Mutating a nanobody against a Roseobacteraceae DUF4189 protein

The target was a DUF4189 domain-containing protein from Roseobacteraceae, possibly a single domain of it: MKTRILALAMIMGLTGQVASAGQCGFAYCWGAVAIGQGGVWGWAHSHYSEQSAINALQNECGGNCDNLHTFYNSCGAIAEGSSGNWGFGEGATRAHAEYTAKAYCATYGGGCEIRAWACSP

The starting nanobody, numbered sequentially rather than by an antibody scheme, was: DVQLVESGGGLVQPGGSLRLSCAASGFTFSRYDMGWFRQAPGKEREFIGAIGRGGASTFYAVSVKGRFTISRDNSKNTLYLQMNSLRPEDTAVYYCAAADESAQDYESDYDYWGQGTLVTVSS

Backbone model:
């Protein structure tokens, strides 16, 4: 019976466990993407905390990334257009995150291309 | 014209170490994500690791994590792979690759490829 299998699965899954630990070994696997002035960009993923992902990303950018977005247990992407327009997208897959990022970017101008992406499932 | 030239391959005994270099020219190295891949005889090319353009973000294949270290020196336009605790299954041709946008473990994201350097791990 599904209910008894679910009860055994909950017992075997142990009620003290976080329901969906990230694939990096923590409950939340943080990632980040960013862009900044002068064509800089960066990515980070598989961090145990949001701040750790931010720190790694700022090190990638030399501190020059001023448009930074975090996400966890998912994928994130940032697109940049020809007029300084941009868009951020989050999704369960790289393709979904990139599509969403381009779609938002395109509402503000042309020339949208993915600059950075990361998946932190 | 873009060139990536790997060096440092050779014969090494199990448990040994080797450092590979990848010299880059023809592009602004510091604006590119870099990766290492390898291809063993009769196998498909596999991802080894990637490093962000700033040298701070790294990502490794499970098979090499803890044994291999990627680094880069943007002032010398050079990518490095330090390989420790080498095993016979690490025998392969090692390739460096460069991407002008975000790239990690997807081979298709890399725009430029080196010719490869052979690493043989054998007693």
């Amino acid at each position: 019976m599904k209910t008894r299998i679910l009860a055994l699965a909950m017992i075997m899954g142990l009620t003290g466990q976080v329901a969906s630990a990230g694939q990096c070994g923590f409950a939340y696997c943080w990632g980040a993407v960013a862009i900044g002035q002068g064509g800089v960009w960066g990515w980070a993923h598989s961090h145990y905390s949001e701040q750790s992902a931010i720190n790694a990303l700022q090190n990638e950018c030399g501190g020059n990334c001023d448009n930074l977005h975090t996400f966890y247990n998912s994928c994130g992407a940032i697109a940049e257009g020809s007029s300084g327009n941009w868009g951020f997208g989050e999704g369960a897959t790289r393709a979904h995150a990139e599509y969403t990022a381009k779609a938002y970017c395109a509402t503000y101008g042309g020339g949208c291309e993915i600059r950075a992406w990361a998946c932190s499932p | 014209d873009v060139q990536l030239v790997e060096s440092g391959g050779g014969l090494v005994q199990p448990g040994g170490s080797l450092r590979l270099s990848c010299a880059a020219s023809g592009f602004t190295f510091s604006r590119y994500d870099m990766g290492w891949f390898r291809q063993a005889p009769g196998k498909e090319r596999e991802f080894i690791g990637a490093i962000g353009r700033g040298g701070a973000s790294t990502f490794y294949a499970v098979s090499v994590k803890g044994r291999f270290t990627i680094s880069r020196d943007n002032s010398k336009n050079t990518l490095y792979l330090q390989m420790n605790s080498l095993r016979p299954e690490d025998t392969a041709v090692y390739y460096c690759a460069a991407a002008d946008e975000s790239a990690q473990d997807y081979e298709s994201d890399y725009d430029y490829w080196g010719q490869g350097t052979l690493v043989t791990v054998s007693s």

Every structure and binding outcome described here was computed, not measured.

1. The first step changed binder arginine 31 to serine in CDR1, where the arginine grazed target Gly39 and Trp41. Predicted binding was essentially unchanged, so the starting design remained the parent. Serine still brushed Trp41, suggesting that the long, charged side chain had contributed little.

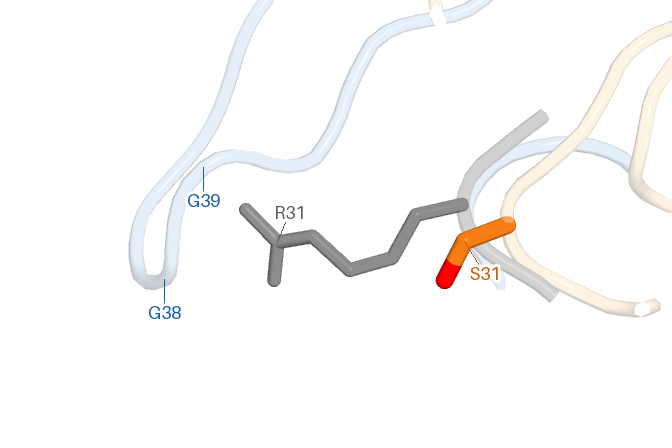
Arginine 31 to serine near target Gly38 and Gly39, with the old side chain gray, the new one orange and target residues blue. Throughout, dashed lines are the polar contacts of just the one model drawn; the text follows the consensus of the predictions, so the two can differ.

2. This step changed binder glycine 52 to histidine, glycine 54 to aspartate, glutamine 104 to valine and tyrosine 106 to tryptophan. Both CDR2 glycines lay by target Glu60, while the CDR3 pair rested against target Trp117. The set was predicted to weaken binding greatly and was dropped. No reliable binding pose emerged, perhaps because histidine crowded the loop or aspartate repelled Glu60.

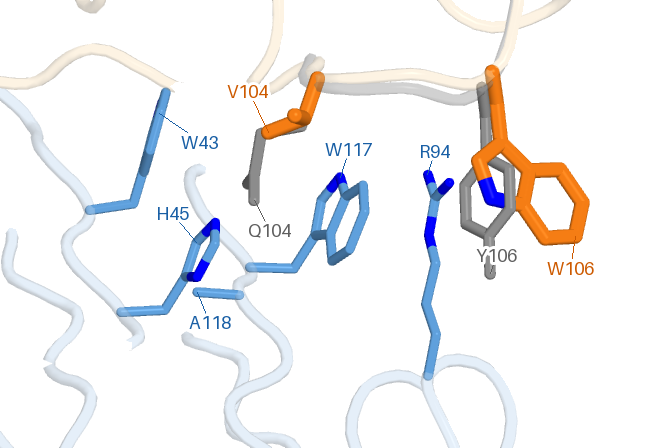
Glutamine 104 to valine and tyrosine 106 to tryptophan, overlaid on the parent's pose, with target Trp43, His45, Arg94 and Trp117.

3. The binder mutations were isoleucine 51 to leucine, serine 57 to alanine, phenylalanine 59 to isoleucine and aspartate 109 to glycine. On the target, the old residues respectively grazed Trp43, hydrogen-bonded to its backbone, leaned on His45 and paired with Arg94. Binding was predicted to weaken, and the parent stayed. That hydrogen bond and the Arg94 salt bridge vanished and the His45 packing loosened, any of which could have mattered.

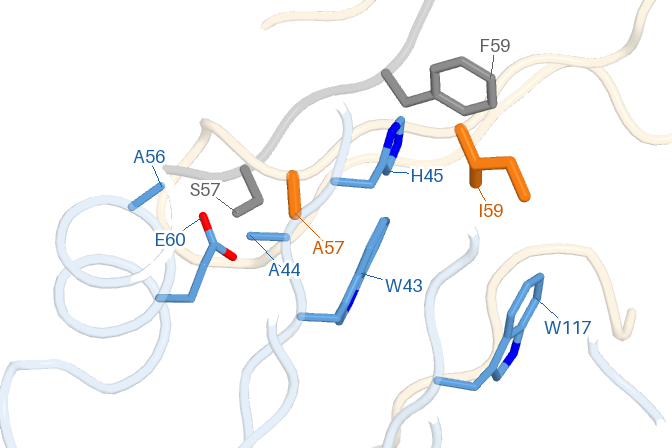
Serine 57 to alanine and phenylalanine 59 to isoleucine, with target Trp43, His45 and Glu60.

4. Next came binder aspartate 33, alanine 56 and serine 102 each to methionine, with glutamine 104 to serine. Asp33 had hydrogen-bonded to target Trp43, Ala56 to target Glu60, and the other two to target Trp117. Predicted binding weakened sharply, and the mutations were discarded. With the complex uncertain, crowding and lost polar contacts were only possible explanations.

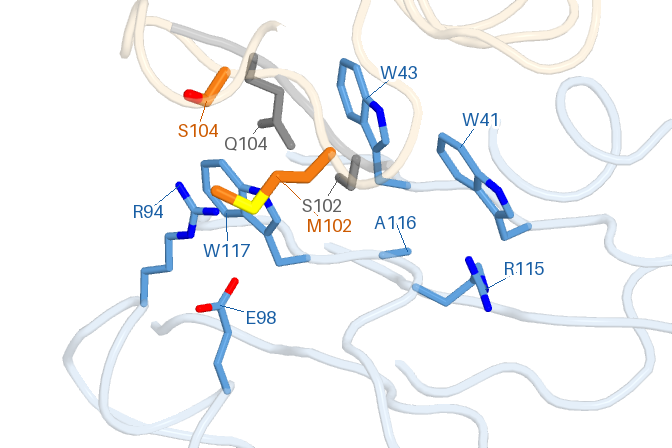
Serine 102 to methionine and glutamine 104 to serine, overlaid on the parent's pose, with target Trp43, Arg115, Ala116 and Trp117.

5. Binder glycine 52, in light contact with target Trp43 and Glu60, was changed to lysine. This alone was predicted to weaken binding severely, so glycine stayed. The nanobody could not be placed with confidence. Glycine needs little room and permits unusual backbone angles, and CDR2 probably relied on one of those properties here.

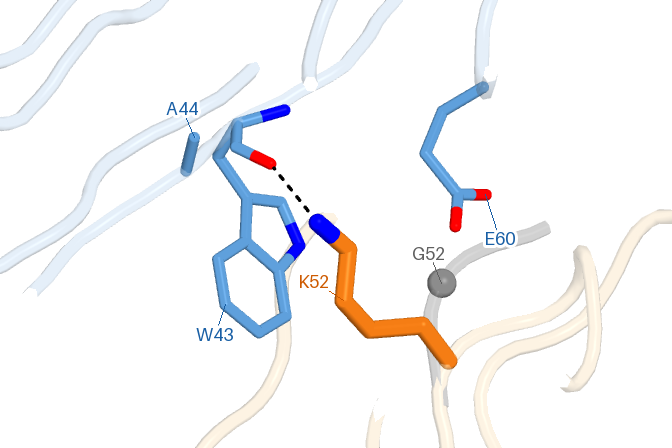
Glycine 52 to lysine, with target Trp43, Ala44 and Glu60.

6. This step paired binder glycine 54 to alanine with alanine 103 to phenylalanine. The glycine backbone had bonded to target Glu60, and Ala103 had skimmed target Trp43 and Trp117. The pair was predicted to weaken binding and was not kept. There was no dependable pose, so contacts could not explain the loss.

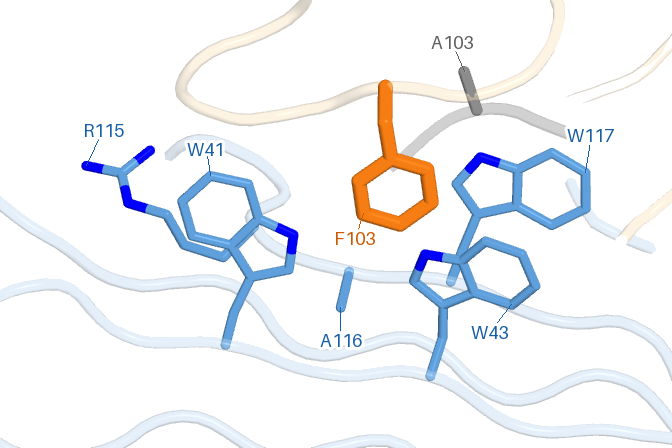
Alanine 103 to phenylalanine among target Trp41, Trp43 and Trp117.

7. In CDR2, binder serine 57 was changed to glutamate. Serine had sat against target Trp43 and Glu60, hydrogen-bonding to the Trp43 backbone. The mutation was predicted to strengthen binding, and this design became the parent. Glutamate reached target Ala44 and bonded to target His47 and the His45 backbone. Binder Arg31, Arg53 and Thr58 also gained hydrogen bonds, although binder Gln104 lost one. The longer reach plausibly outweighed the cost of placing an acid near Glu60.

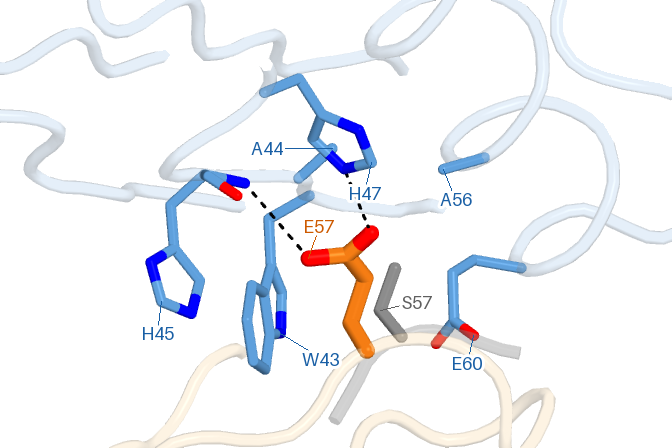
Serine 57 to glutamate, with target Trp43, Ala44, His45, His47 and Glu60.

8. The binder received arginine 53 to lysine, glycine 55 to asparagine, glutamate 101 to tyrosine and serine 102 to glutamate. Their main target partners had been Trp41, Glu60, Arg115 and Trp117, respectively. A large weakening of binding was predicted, leaving the parent in place. No convincing complex formed. One possibility was that glutamate did not fit where the small Ser102 had met the target strand.

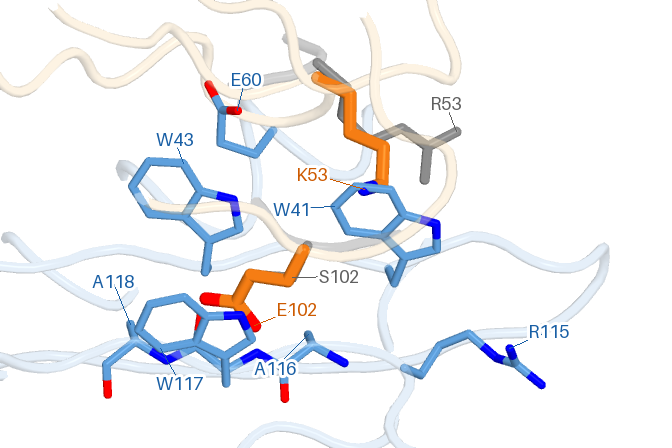
Serine 102 to glutamate and arginine 53 to lysine, overlaid on the parent's pose, with target Trp41, Glu60, Ala116 and Trp117.

9. Binder aspartate 33 to valine was combined with alanine 56 to histidine. Asp33 had lain against target Trp41 and bonded to target Trp43, while the alanine backbone bonded to target Glu60. Together they were predicted to weaken binding markedly and were dropped. The pose was unresolved. Valine's side chain cannot accept a hydrogen bond from tryptophan, but histidine's bulk could also have been responsible.

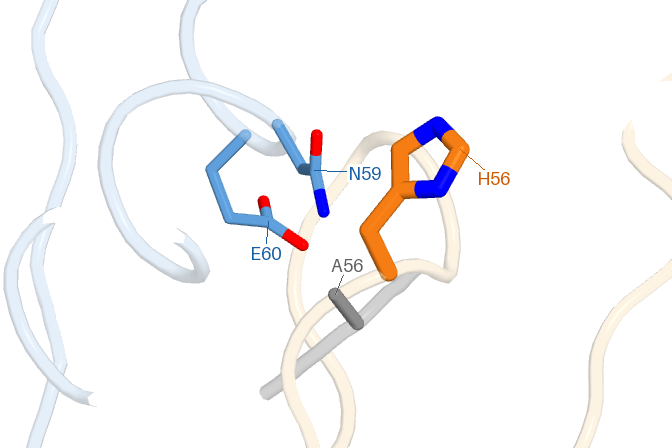
Alanine 56 to histidine beside target Asn59 and Glu60.

10. Binder phenylalanine 59, whose ring rested on target His45, was changed to tyrosine. Predicted binding stayed about level, and the parent was retained. Tyrosine made the same contact, so its extra hydroxyl apparently added little.

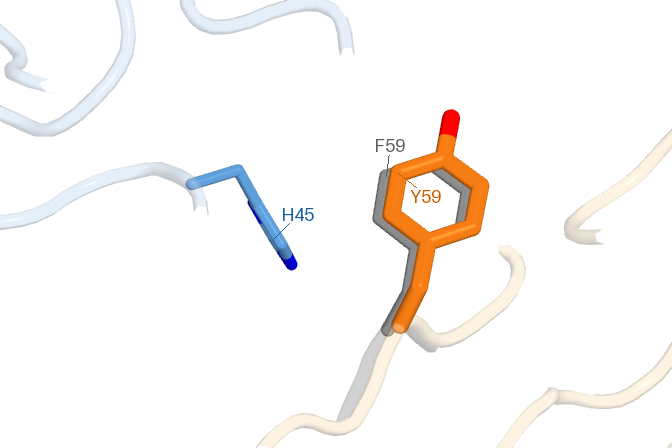
Phenylalanine 59 to tyrosine beside target His45.

11. This step changed binder alanine 56 to serine and glutamate 101 to arginine. The alanine had bonded to target Glu60 through its backbone, and the glutamate had formed a salt bridge with target Arg115. Binding was predicted to strengthen, and both mutations entered the parent. Serine added hydrogen bonds to target Asn59 and Glu60, whereas arginine made only glancing contacts. A hydroxyl suited to that polar helix seemed the likelier benefit, though neither mutation was tested alone.

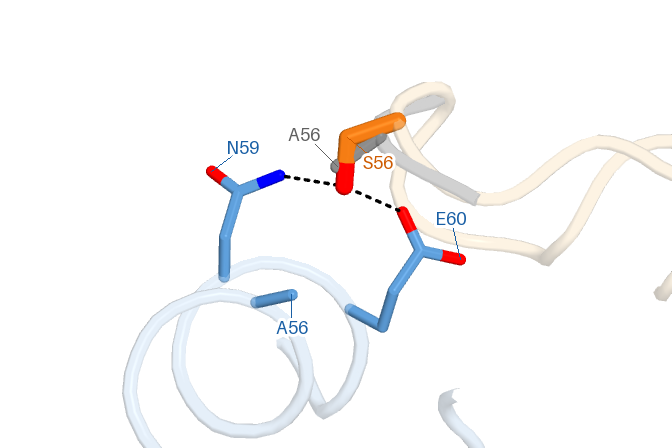
Binder alanine 56 to serine, with the target's Ala56, Asn59 and Glu60.

12. Binder arginine 53 to tryptophan came with aspartate 100 to serine. Arg53 had packed against target Trp41 and bonded to its backbone, while Asp100 grazed target Trp41 and Arg115. The pair was predicted to weaken binding greatly and was set aside. Tryptophan added packing with target Val40 and Cys61, but binder Glu57 lost its bond to target His45 and binder Ser102 its packing on target Trp117. Losses elsewhere may thus have outweighed a local gain.

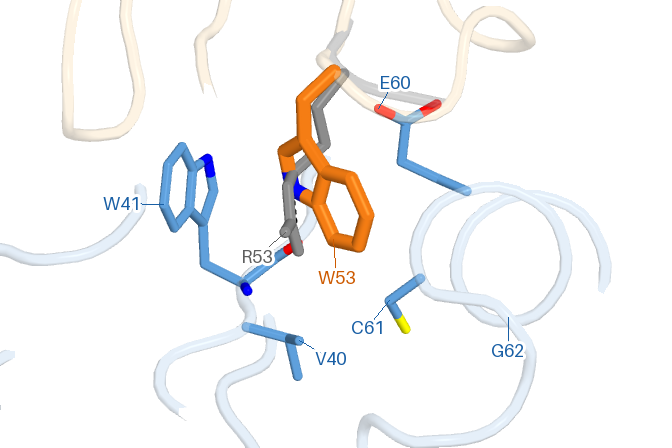
Arginine 53 to tryptophan, with target Val40, Trp41, Glu60 and Cys61.

13. The binder mutations were aspartate 33 to serine, glycine 52 to asparagine, serine 102 to tryptophan and glutamine 104 to leucine. The first two positions had contacted target Trp43, and the others target Trp117. Predicted binding fell steeply, so none was kept. No trustworthy pose remained. Losing Gly52 might have sufficed, as in step 5, and tryptophan at 102 could have obstructed the close backbone pairing there.

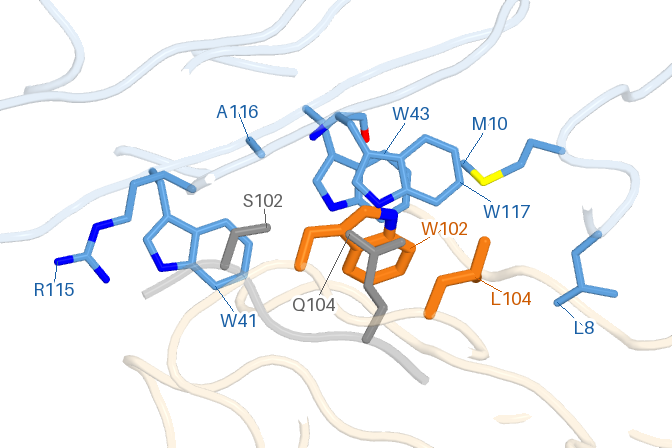
Serine 102 to tryptophan and glutamine 104 to leucine, with target Trp41, Trp43, Arg115 and Trp117.

14. This step returned binder serine 56 to alanine and glutamate 57 to serine, and changed aspartate 100 to serine and arginine 101 to lysine. Ser56 had bonded to target Asn59 and Glu60, Glu57 to target His45 and His47, and the CDR3 pair had brushed target Arg115. The combination was predicted to weaken binding and was discarded. Lysine gained a salt bridge to target Glu113, perhaps too little to offset losing the CDR2 side-chain bonds or Asp100.

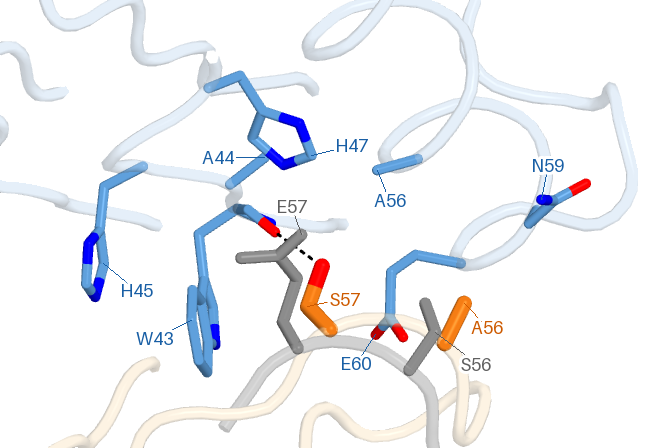
Glutamate 57 to serine and serine 56 to alanine, with target Trp43, His45, His47, Asn59 and Glu60.

15. Next were binder glycine 52 to tyrosine, glutamate 57 to arginine, serine 102 to threonine and aspartate 105 to phenylalanine. The CDR2 pair had adjoined target Trp43 and Glu60, while Ser102 bonded to target Trp117 and Asp105 grazed it. Binding was predicted to weaken drastically, and the parent stood. The modelled placement was unreliable, with replacement of Gly52 again a reasonable suspect.

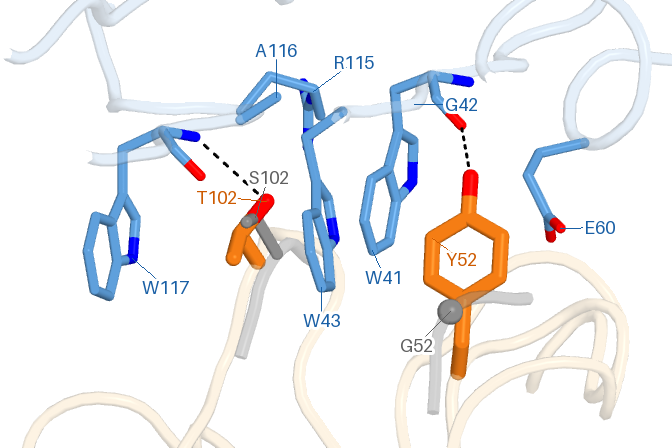
Serine 102 to threonine and glycine 52 to tyrosine, with target Trp43, Glu60, Arg115 and Trp117.

16. The binder received glycine 54 to leucine, arginine 101 to lysine, serine 102 to alanine and alanine 103 to tyrosine. Gly54 had bonded to target Glu60, and the others lay along target Arg115 to Trp117. These were predicted to weaken binding and were not retained. Leucine fitted against Glu60. Tyrosine settled on target Trp43 and Trp117, but binder Gln104 lost both contacts and Ala102 lacked serine's bonds to Trp117. The new ring may have displaced more useful interactions.

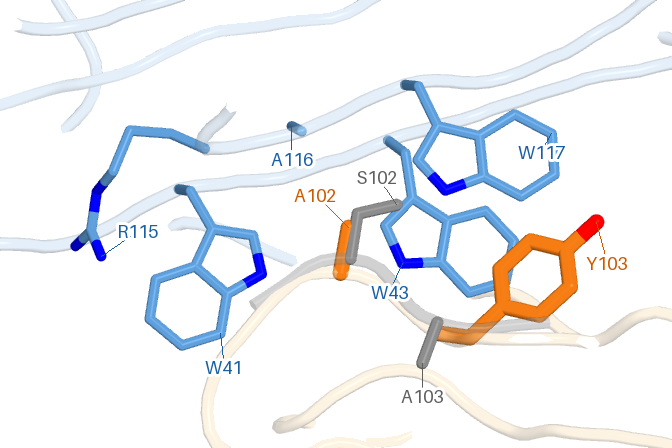
Serine 102 to alanine and alanine 103 to tyrosine, with target Trp43, Arg115, Ala116 and Trp117.

17. This step changed binder arginine 53 to tryptophan, glutamate 57 to serine, glutamine 104 to leucine and tyrosine 106 to glutamate. On the target, the old residues had respectively met Trp41, bonded to His45 and His47, covered Trp43 and Trp117, and grazed Arg94. The set was predicted to strengthen binding and became the parent. Trp53 spread over target Val40, Trp41 and Cys61, Ser57 regained the Trp43 backbone bond, Leu104 offered the two tryptophans a nonpolar surface, and Glu106 formed a salt bridge with Arg94. The first two mutations had also appeared in weaker predicted binders, hinting that the benefit came from the other two or from the combination.

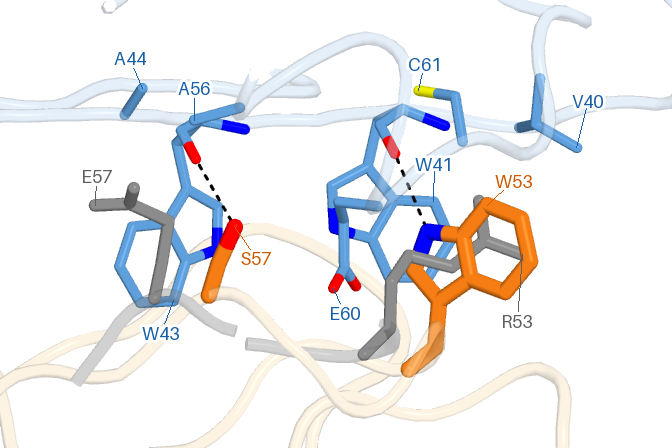
Glutamate 57 to serine and arginine 53 to tryptophan, with target Val40, Trp41, Trp43, Glu60 and Cys61.

18. The binder mutations were tyrosine 32 to histidine, serine 57 to glycine, serine 102 to histidine and aspartate 109 to proline. Tyr32 had no consistent partner, while the others engaged target Trp43, Trp117 and Arg94, respectively. They were predicted to weaken binding heavily and were dropped. No clear pose was found, possibly because several polar contacts were removed while glycine and proline altered the loops.

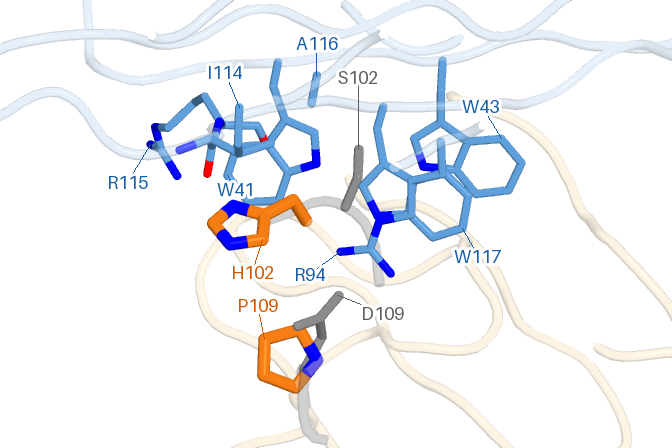
Serine 102 to histidine and aspartate 109 to proline, overlaid on the parent's pose, with target Arg94, Arg115, Ala116 and Trp117.

The best design came from step 17 and was predicted to bind far more strongly than the start, with a confidently modelled interface. It carried arginine 53 to tryptophan, alanine 56 to serine, glutamate 101 to arginine, glutamine 104 to leucine and tyrosine 106 to glutamate, with position 57 back at serine.

Its sequence was: DVQLVESGGGLVQPGGSLRLSCAASGFTFSRYDMGWFRQAPGKEREFIGAIGWGGSSTFYAVSVKGRFTISRDNSKNTLYLQMNSLRPEDTAVYYCAAADRSALDEESDYDYWGQGTLVTVSS

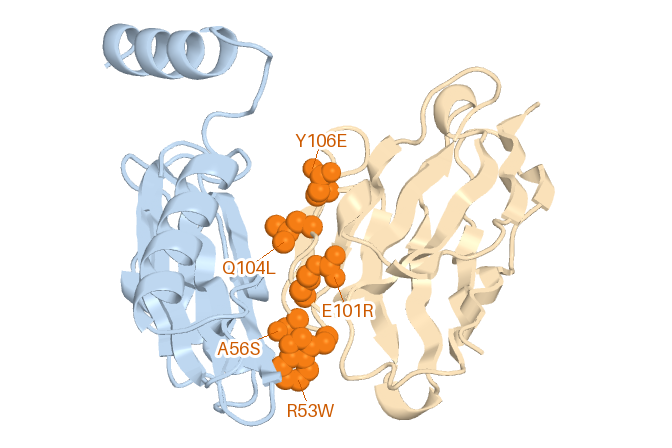
The final complex, with the target pale blue, the binder pale orange and side chains that differ from the start as orange spheres.

Overall, the predictions favored a binder that covered the target's Trp41, Trp43 and Trp117 and surrounded them with polar contacts. In the best design, an aromatic residue at binder position 53 and an aliphatic one at 104 supplied packing, while acids at 106 and 109 paired with target Arg94, though none was tested alone. Binder residues 53 to 57 held target Glu60 through their backbone, aided by a small hydroxyl side chain at 56. Position 57 suited a hydrogen-bonding serine or glutamate, and 59 took phenylalanine or tyrosine against target His45.

The predictions also favored keeping binder Gly52, Asp33 beside the target tryptophans, and Ser102 against the target strand from Arg115 to Trp117. The clearest thing to avoid was a bulky replacement for Gly52. Every variant that altered binder position 33, 54, 100, 102, 103 or 109 also weakened predicted binding, but always alongside other mutations, so those cautions were less certain.